Designing a minibinder against an SRPBCC family protein

This site on an SRPBCC family protein from Microbacteriaceae poses a mixed chemical problem. Positively charged arginines, which like water or an acidic partner, lie on the same surface as valine, methionine and phenylalanine side chains, which prefer to be buried. A binder has to accommodate both kinds of chemistry at once.

Target sequence: MIRSESSVEVPRSAEDVFAFLADGTNNVKWRSGVHAIRHVRGRGVGAEFEQLLTGPGGRTMRANYRVVTSKEPTLLEFEVTAGPARPRGSFTITTVSSASCRVLFKIELEPQGVMKFVRGMIEAQVAAEVAAIQNLPRAMRNA

The starting design is a helical minibinder of 79 residues: DDYVEDLLEDVLDALLIAVDYQVEKGYTLKEIKDFALKQLKKVAKYIKKKKGKKVDKKELKKVYKEAVKYAKKQLKKAQ

Predicted starting complex, target first:
Amino acid sequence: MIRSESSVEVPRSAEDVFAFLADGTNNVKWRSGVHAIRHVRGRGVGAEFEQLLTGPGGRTMRANYRVVTSKEPTLLEFEVTAGPARPRGSFTITTVSSASCRVLFKIELEPQGVMKFVRGMIEAQVAAEVAAIQNLPRAMRNA
Amino acid sequence: DDYVEDLLEDVLDALLIAVDYQVEKGYTLKEIKDFALKQLKKVAKYIKKKKGKKVDKKELKKVYKEAVKYAKKQLKKAQ
Repeated sequence: MIRSESSVEVPRSAEDVFAFLADGTNNVKWRSGVHAIRHVRGRGVGAEFEQLLTGPGGRTMRANYRVVTSKEPTLLEFEVTAGPARPRGSFTITTVSSASCRVLFKIELEPQGVMKFVRGMIEAQVAAEVAAIQNLPRAMRNA
Repeated sequence: DDYVEDLLEDVLDALLIAVDYQVEKGYTLKEIKDFALKQLKKVAKYIKKKKGKKVDKKELKKVYKEAVKYAKKQLKKAQ
């Protein structure tokens, strides 16, 4: 099981941050490598997003996901439902003040099939994915 | 058939990721081809078991050829 996490303090309320993250169409604003994303259906648990990431040779790769836990404003969990890798992720949001919070982004992935062959590369990529949470304060500056 | 098309697209993406890794580690074209064939045989077995039908060999050959084309391109860049 590959696991990685990163945290960041955001000068926004936990409620603002939860709403921003729950709207997956915002992912282009803080995650690197998101080519396109759209909201397919649903709100809260069961919300679905079609997401395309930039992949090898300039190809896009599917990384569609579904929200599996939505406990506003403290916990948002998702699972990837399409693509070569199927991680599960979570955002844990802890209030620091009425105007600030701390966000812990975790990803877990057990590589399957062909992806087992490249475990070391995937481990590095998962670490980079969670590290992108550091962009969240900037992405939300005018949201 | 949409299920098979989606699965083969994921398999191709995974193979291309593996090619990038293999080129970086100094694998030969023969080794990359052998790996791709081995994985596609496993995928064909999986689809037959899941769907109860054989995958069209033309579709498997298309995925293989595309992976090999990418491997040749990446090996040339690495020289």

Every structure and binding effect described here is predicted by computer, not measured. Each step makes one or more substitutions in the parent, meaning the best design so far, and is compared with it. Substitutions always refer to the binder.

1. Q22N shortens a helix 1 glutamine that rests against the target's Phe117, and Y70L replaces a helix 3 tyrosine that lies on the target's Pro56 and Gly57. The variant ranks worse, so the starting design remains the parent. No reliable bound arrangement emerges, which leaves no new contacts to inspect. Both side chains lose reach and may fall short of their partners, but their effects cannot be separated.

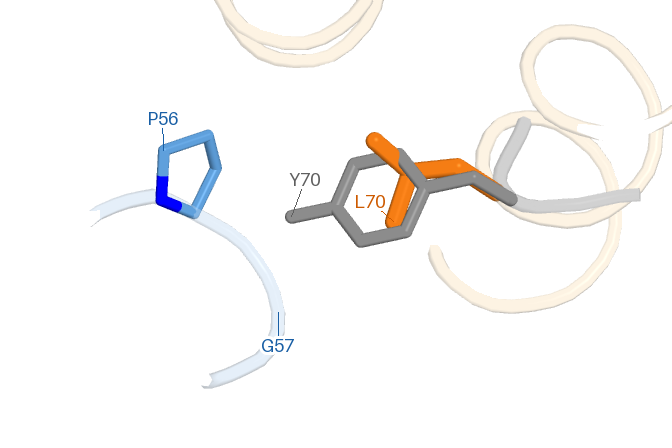
Y70L, overlaid on the parent's pose near target Pro56 and Gly57, with the old side chain gray, the new one orange and target residues blue. Dashes in these pictures mark polar contacts in a single prediction; the text goes by what most predictions agree on, which may be fewer bonds.

2. E9R reverses the charge of a helix 1 glutamate that only grazes the target's Arg59 and Arg62. Computed binding goes up, and this becomes the parent. The contacts do not explain the gain: Arg9 sits near the like charge of target Arg62, and binder Leu12 loses its contact with target Arg59. Charge matching alone would have suggested the opposite result.

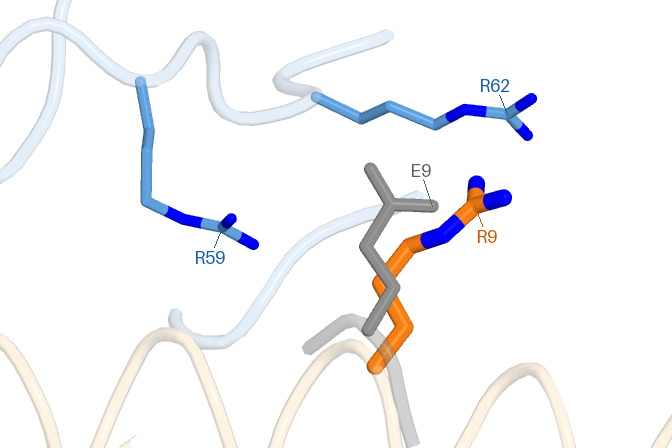
E9R beside target Arg59 and Arg62.

3. L16A trims a helix 1 leucine that lies against the target's Pro56 and Arg59. The variant is predicted to bind worse and is dropped. Ala16 still touches the proline but no longer reaches the arginine, although binder Leu12 regains that contact. An arginine's hydrocarbon stem is useful packing surface, and leucine probably covers this spot in a way a methyl group cannot.

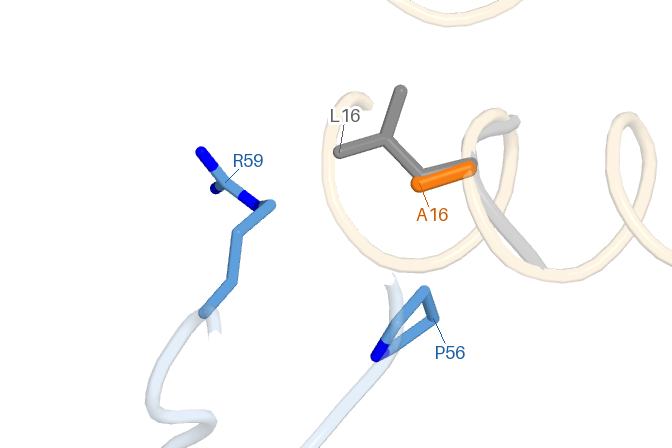
L16A with target Pro56 and Arg59.

4. D13S, Q22H and E24R all fall in helix 1. Asp13 forms a salt bridge with the target's Arg59 and touches its Met61 and Pro84, Gln22 meets target Phe117, and Glu24 just brushes target Met121. The combination ranks far worse and is discarded. The complex cannot be modelled with confidence. Losing the salt bridge is a plausible cause, as is shifting the binder's charge toward positive near an arginine-rich site, but neither is tested alone.

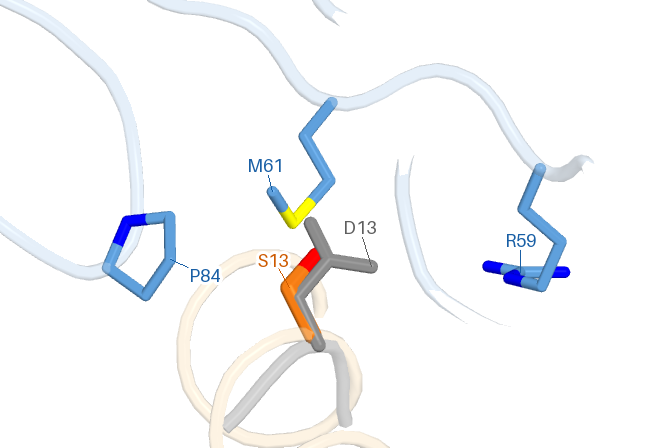
D13S, overlaid on the parent's pose, with target Arg59, Met61 and Pro84.

5. R9E restores the original glutamate in place of the arginine near target Arg62. It comes with A36I in helix 2 and K72E in helix 3, where neither old residue has a lasting contact with the target. Computed binding drops sharply, and the parent is kept. The variant has no dependable docking position. Undoing step 2 may account for some of this, and the other substitutions could disturb the binder's own fold, but the contacts do not settle it.

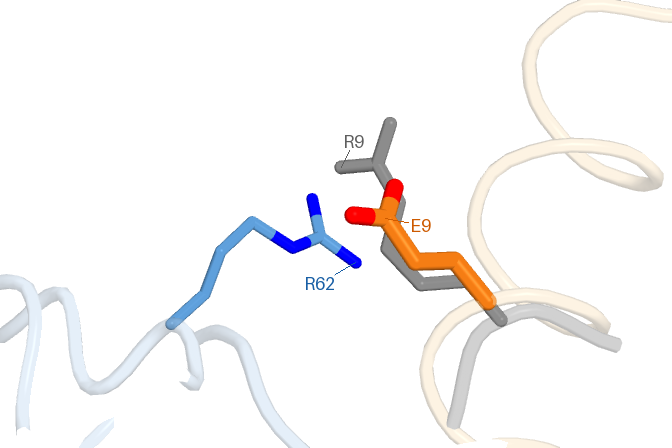
R9E near target Arg62.

6. A14T, F35E and Y70W change one residue in each helix. Ala14 sits against the target's Val114 and Met115, Phe35 against its Val114 and Phe117, and Tyr70 against its Pro56 and Gly57, with a hydrogen bond to the glycine's backbone. Together they are expected to hurt badly, and none is retained. The prediction finds no convincing placement. Burying a glutamate against nonpolar side chains is an obvious suspect, though the branched threonine and bulky tryptophan could also fit poorly.

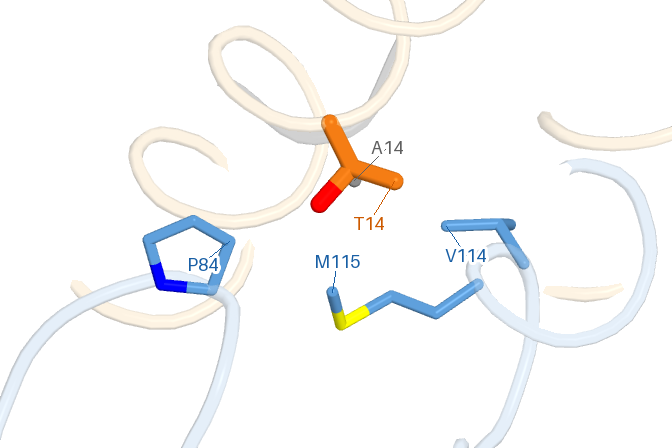
A14T with target Pro84, Val114 and Met115.

7. D10S removes a helix 1 aspartate that pairs with the target's Arg86 and touches its Gly83 and Pro84. Alongside it, Y70M replaces the tyrosine hydrogen-bonded to target Gly57. This pair ranks far worse, leaving the parent unchanged. How the variant would sit is uncertain. Serine cannot make a salt bridge and methionine has no hydroxyl, so either lost polar anchor might be responsible.

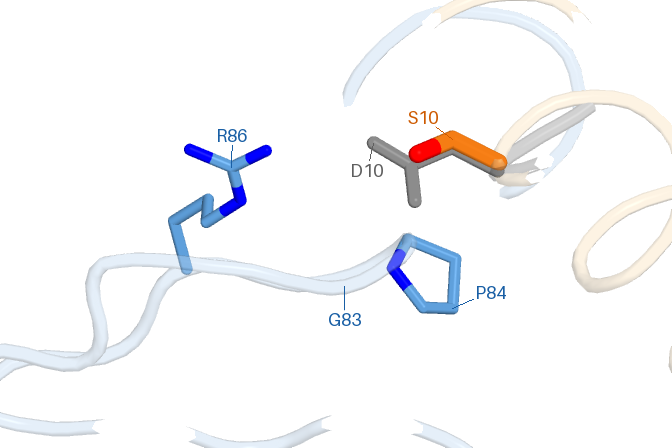
D10S, overlaid on the parent's pose, with target Gly83, Pro84 and Arg86.

8. Y21F takes the hydroxyl off a helix 1 tyrosine nestled against the target's Phe117, Val118 and Met121. Computed binding is essentially unchanged, and the parent keeps its tyrosine. Phe21 touches the same target residues. The ring therefore seems to do the work here, as one would expect on a nonpolar patch.

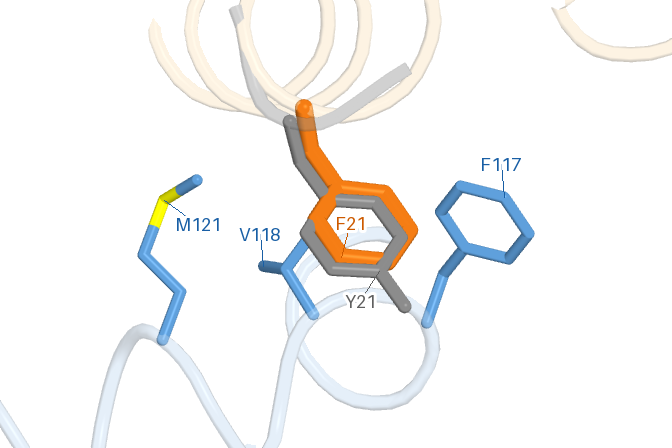
Y21F against target Phe117, Val118 and Met121.

9. A14L enlarges the alanine facing target Val114 and Met115, F35L shrinks the phenylalanine on target Val114 and Phe117, and Y70S removes the ring on target Pro56 and Gly57. The result is predicted to bind far worse and is set aside. No trustworthy complex is obtained. Positions 14 and 35 stay hydrophobic, so shape may matter there as much as greasiness, but the loss of Tyr70 could equally explain the result.

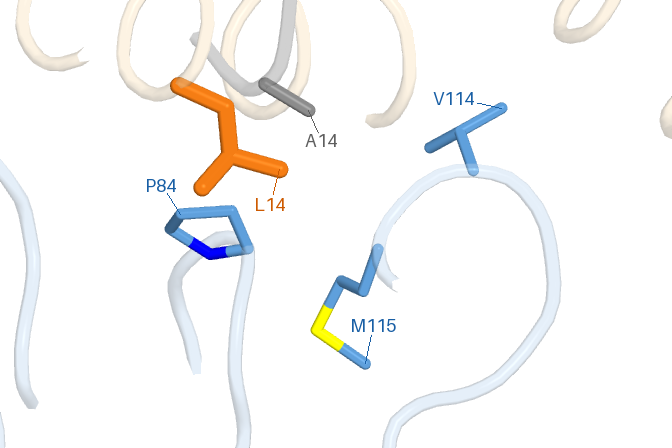
A14L with target Pro84, Val114 and Met115.

10. I17W puts a large aromatic group in place of a helix 1 isoleucine that contacts the target's Pro56 and Met115. It ranks worse, and Ile17 stays. Trp17 keeps those partners and also reaches target Met61 and Ile122, so touching more of the target does not guarantee a better design. Perhaps the rigid indole fits awkwardly in a space that suits a compact aliphatic side chain.

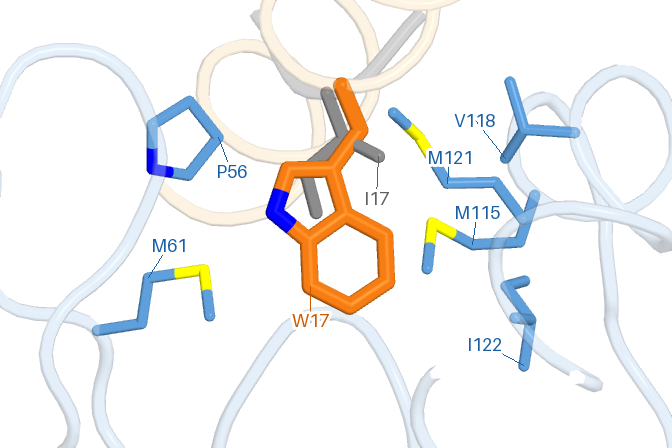
I17W among target Pro56, Met61, Met115, Val118, Met121 and Ile122.

11. L15N, I17P and Q22T alter helix 1 where Leu15 meets target Val114, Ile17 meets target Pro56 and Met115, and Gln22 meets target Phe117. Computed binding falls a long way, and the parent stands. The model cannot place this variant with any assurance. Proline lacks the backbone NH that a helix needs, and asparagine and threonine are also poor helix formers, so the main binding helix may be distorted.

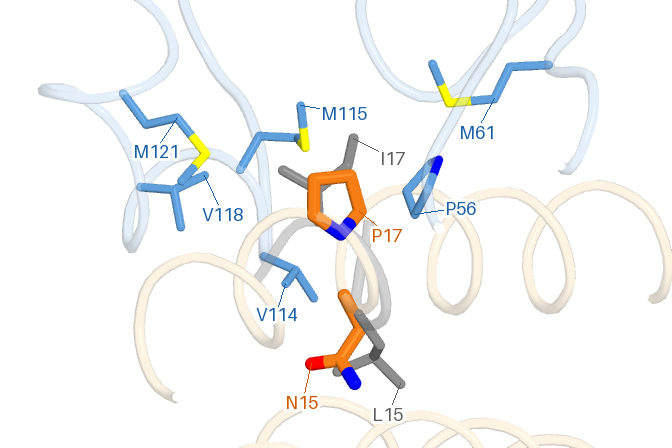
I17P and L15N, overlaid on the parent's pose, with target Pro56, Met61, Val114, Met115, Val118 and Met121.

12. V11E adds an acid at a helix 1 position with no consistent target contact, while Q22M replaces the glutamine on target Phe117. The pair ranks far better and becomes the parent. Met22 rests on Phe117, and Glu11 only skims target Val114. Elsewhere, binder Arg9 now hydrogen-bonds to target Thr60 and is clear of Arg62, binder Leu12 returns to target Arg59, and binder Asp10 leaves target Pro84. Methionine's flexible, nonpolar chain is a natural partner for an aromatic ring, and glutamate may complement the site's positive charge, but the credit belongs to the pair.

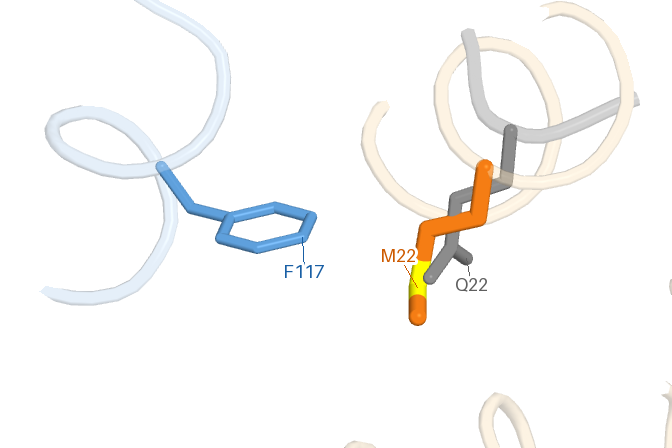
Q22M next to target Phe117.

13. A18Q lengthens a helix 1 alanine that is in light contact with the target's Val114, Phe117 and Val118. This single substitution is expected to hurt severely and is not kept. It yields no credible bound structure. The likely reading is that alanine's small size lets the helix approach the nonpolar patch closely, whereas glutamine pushes a larger, polar group into it.

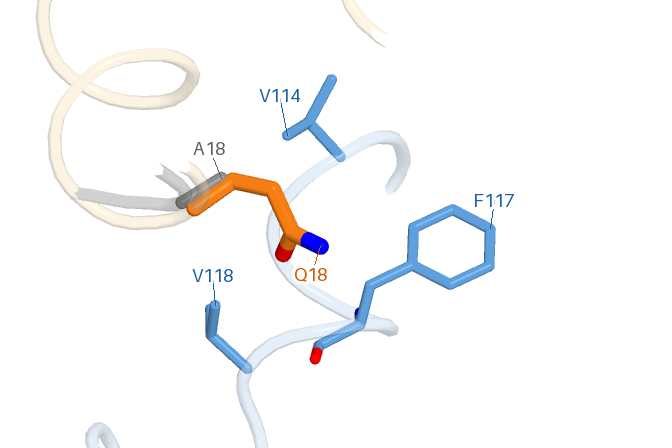
A18Q facing target Val114, Phe117 and Val118.

14. A36V, K38Y and Q39H are all in helix 2. Ala36 and Lys38 make no regular contact with the target, while Gln39 touches its Val114. The variant is predicted to bind better, and all three substitutions pass into the new parent. His39 keeps the Val114 contact and binder Leu15 regains its own, while Val36 and Tyr38 remain off the interface. The histidine ring may cover the valine better, or the other two may adjust how the binder's helices sit together.

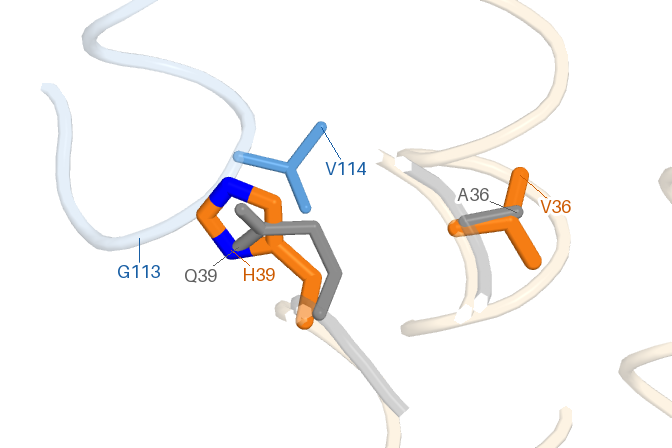
Q39H and A36V, with target Gly113 and Val114.

15. F35M swaps the helix 2 phenylalanine on target Val114 and Phe117 for a flexible side chain that is still nonpolar. Computed binding goes down steeply, so Phe35 stays. Met35 loses Phe117 and hardly reaches Val114, and binder Ala14 and Leu15 also come away from that valine. The ring appears to hold a whole cluster of contacts together, which would also fit the poor results for the variants carrying glutamate or leucine here.

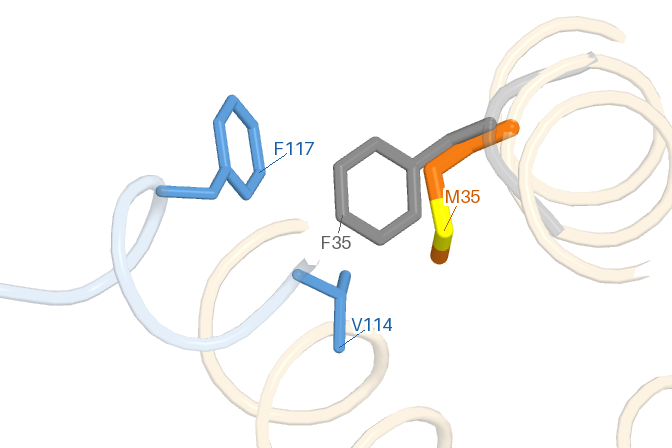
F35M with target Val114 and Phe117.

16. E11V restores valine in place of the glutamate that skims target Val114, and K54E reverses the charge of a binder loop residue with no stable target contact. The variant ranks worse and is not adopted. Neither new residue engages the target, so the contacts say little. Since Met22 is still present, the loss suggests that Glu11 contributed in step 12, though K54E could be the cause instead.

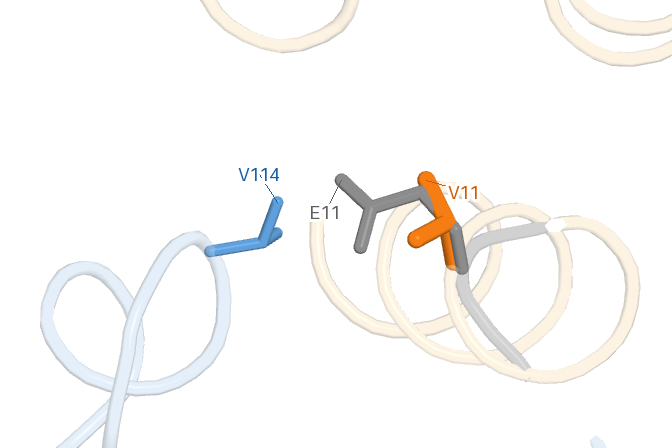
E11V near target Val114.

17. E11V is now combined with H39Q and K53I. Glu11 lightly touches target Val114, His39 lies against it, and Lys53, in a binder loop, has no persistent target partner. This design is predicted to bind much worse, and the parent is retained. Gln39 still contacts Val114, while Val11 and Ile53 stay clear of the target. The result is consistent with Glu11 and His39 being useful, but the contacts do not explain the size of the drop, and K53I may share in it.

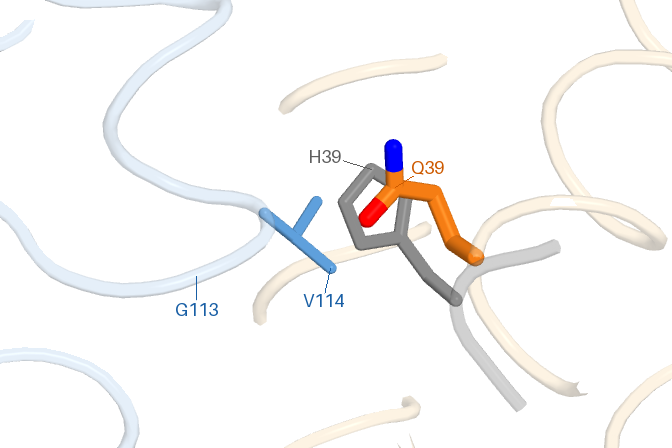
H39Q with target Gly113 and Val114.

18. D10N, E11K and I17K modify helix 1. In the parent, Asp10 forms salt bridges with the target's Arg62 and Arg86 and a hydrogen bond to its Gly83 backbone, Glu11 grazes target Val114, and Ile17 contacts target Pro56 and Met115. The variant ranks far worse and is rejected. No well-defined binding mode is found. Each substitution makes the binder more positive opposite a site rich in arginine, and Lys17 also brings charge to a nonpolar spot, so all three could contribute.

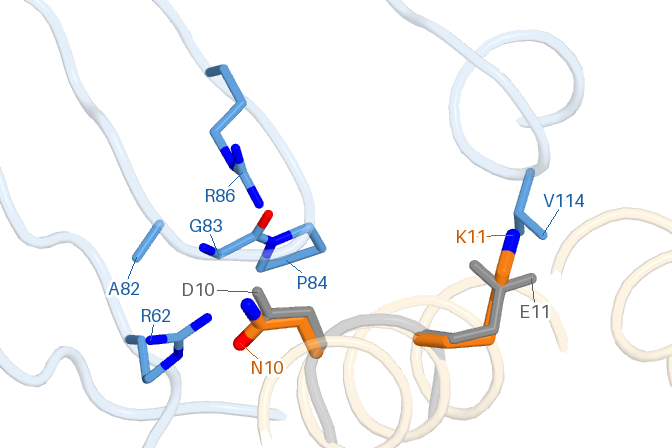
D10N and E11K, overlaid on the parent's pose, with target Arg62, Ala82, Gly83, Pro84, Arg86 and Val114.

The best design overall is the one from step 14, carrying E9R, V11E, Q22M, A36V, K38Y and Q39H. It ranks far better than the starting design, and its interface is predicted with confidence.

Final sequence: DDYVEDLLRDELDALLIAVDYMVEKGYTLKEIKDFVLYHLKKVAKYIKKKKGKKVDKKELKKVYKEAVKYAKKQLKKAQ

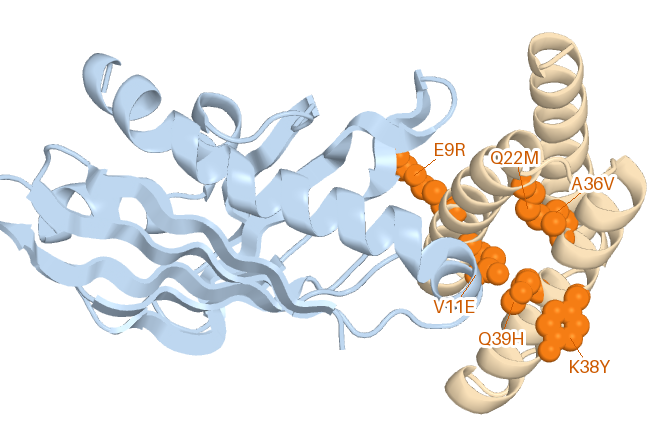
The whole final complex, with the target pale blue, the binder pale orange and side chains that differ from the start as orange spheres.

For this target, the predictions favor a binder whose first helix spans both kinds of surface. On the charged side, acids meet the target's arginines: Asp6 with Arg62, Asp10 with Arg62 and Arg86, and Asp13 and helix 3's Glu66 with Arg59. Binder position 9 is an exception, preferring arginine, which in the final model hydrogen-bonds to the backbone of target Thr60. Binder Leu16 and Ile17 provide medium-sized aliphatic cover around target Pro56, and Tyr70 lies on target Gly57, though it is never varied alone.

Around the target's Val114, Phe117, Val118 and Met121, the predictions favor closely fitted, mostly nonpolar residues: phenylalanine at binder position 35, an aromatic ring at 21, leucine at 15, and small alanines at 14 and 18. Met22, Glu11 and His39 belong to the better designs, although each arrives with other substitutions. The clearest things to avoid are losing the ring at 35, putting a larger polar residue at 18, trimming 16 and oversizing 17. With less certainty, because these changes come in groups, the predictions also argue against removing the acids at 10 and 13, placing charge against the nonpolar patch, or putting proline in the binding helix.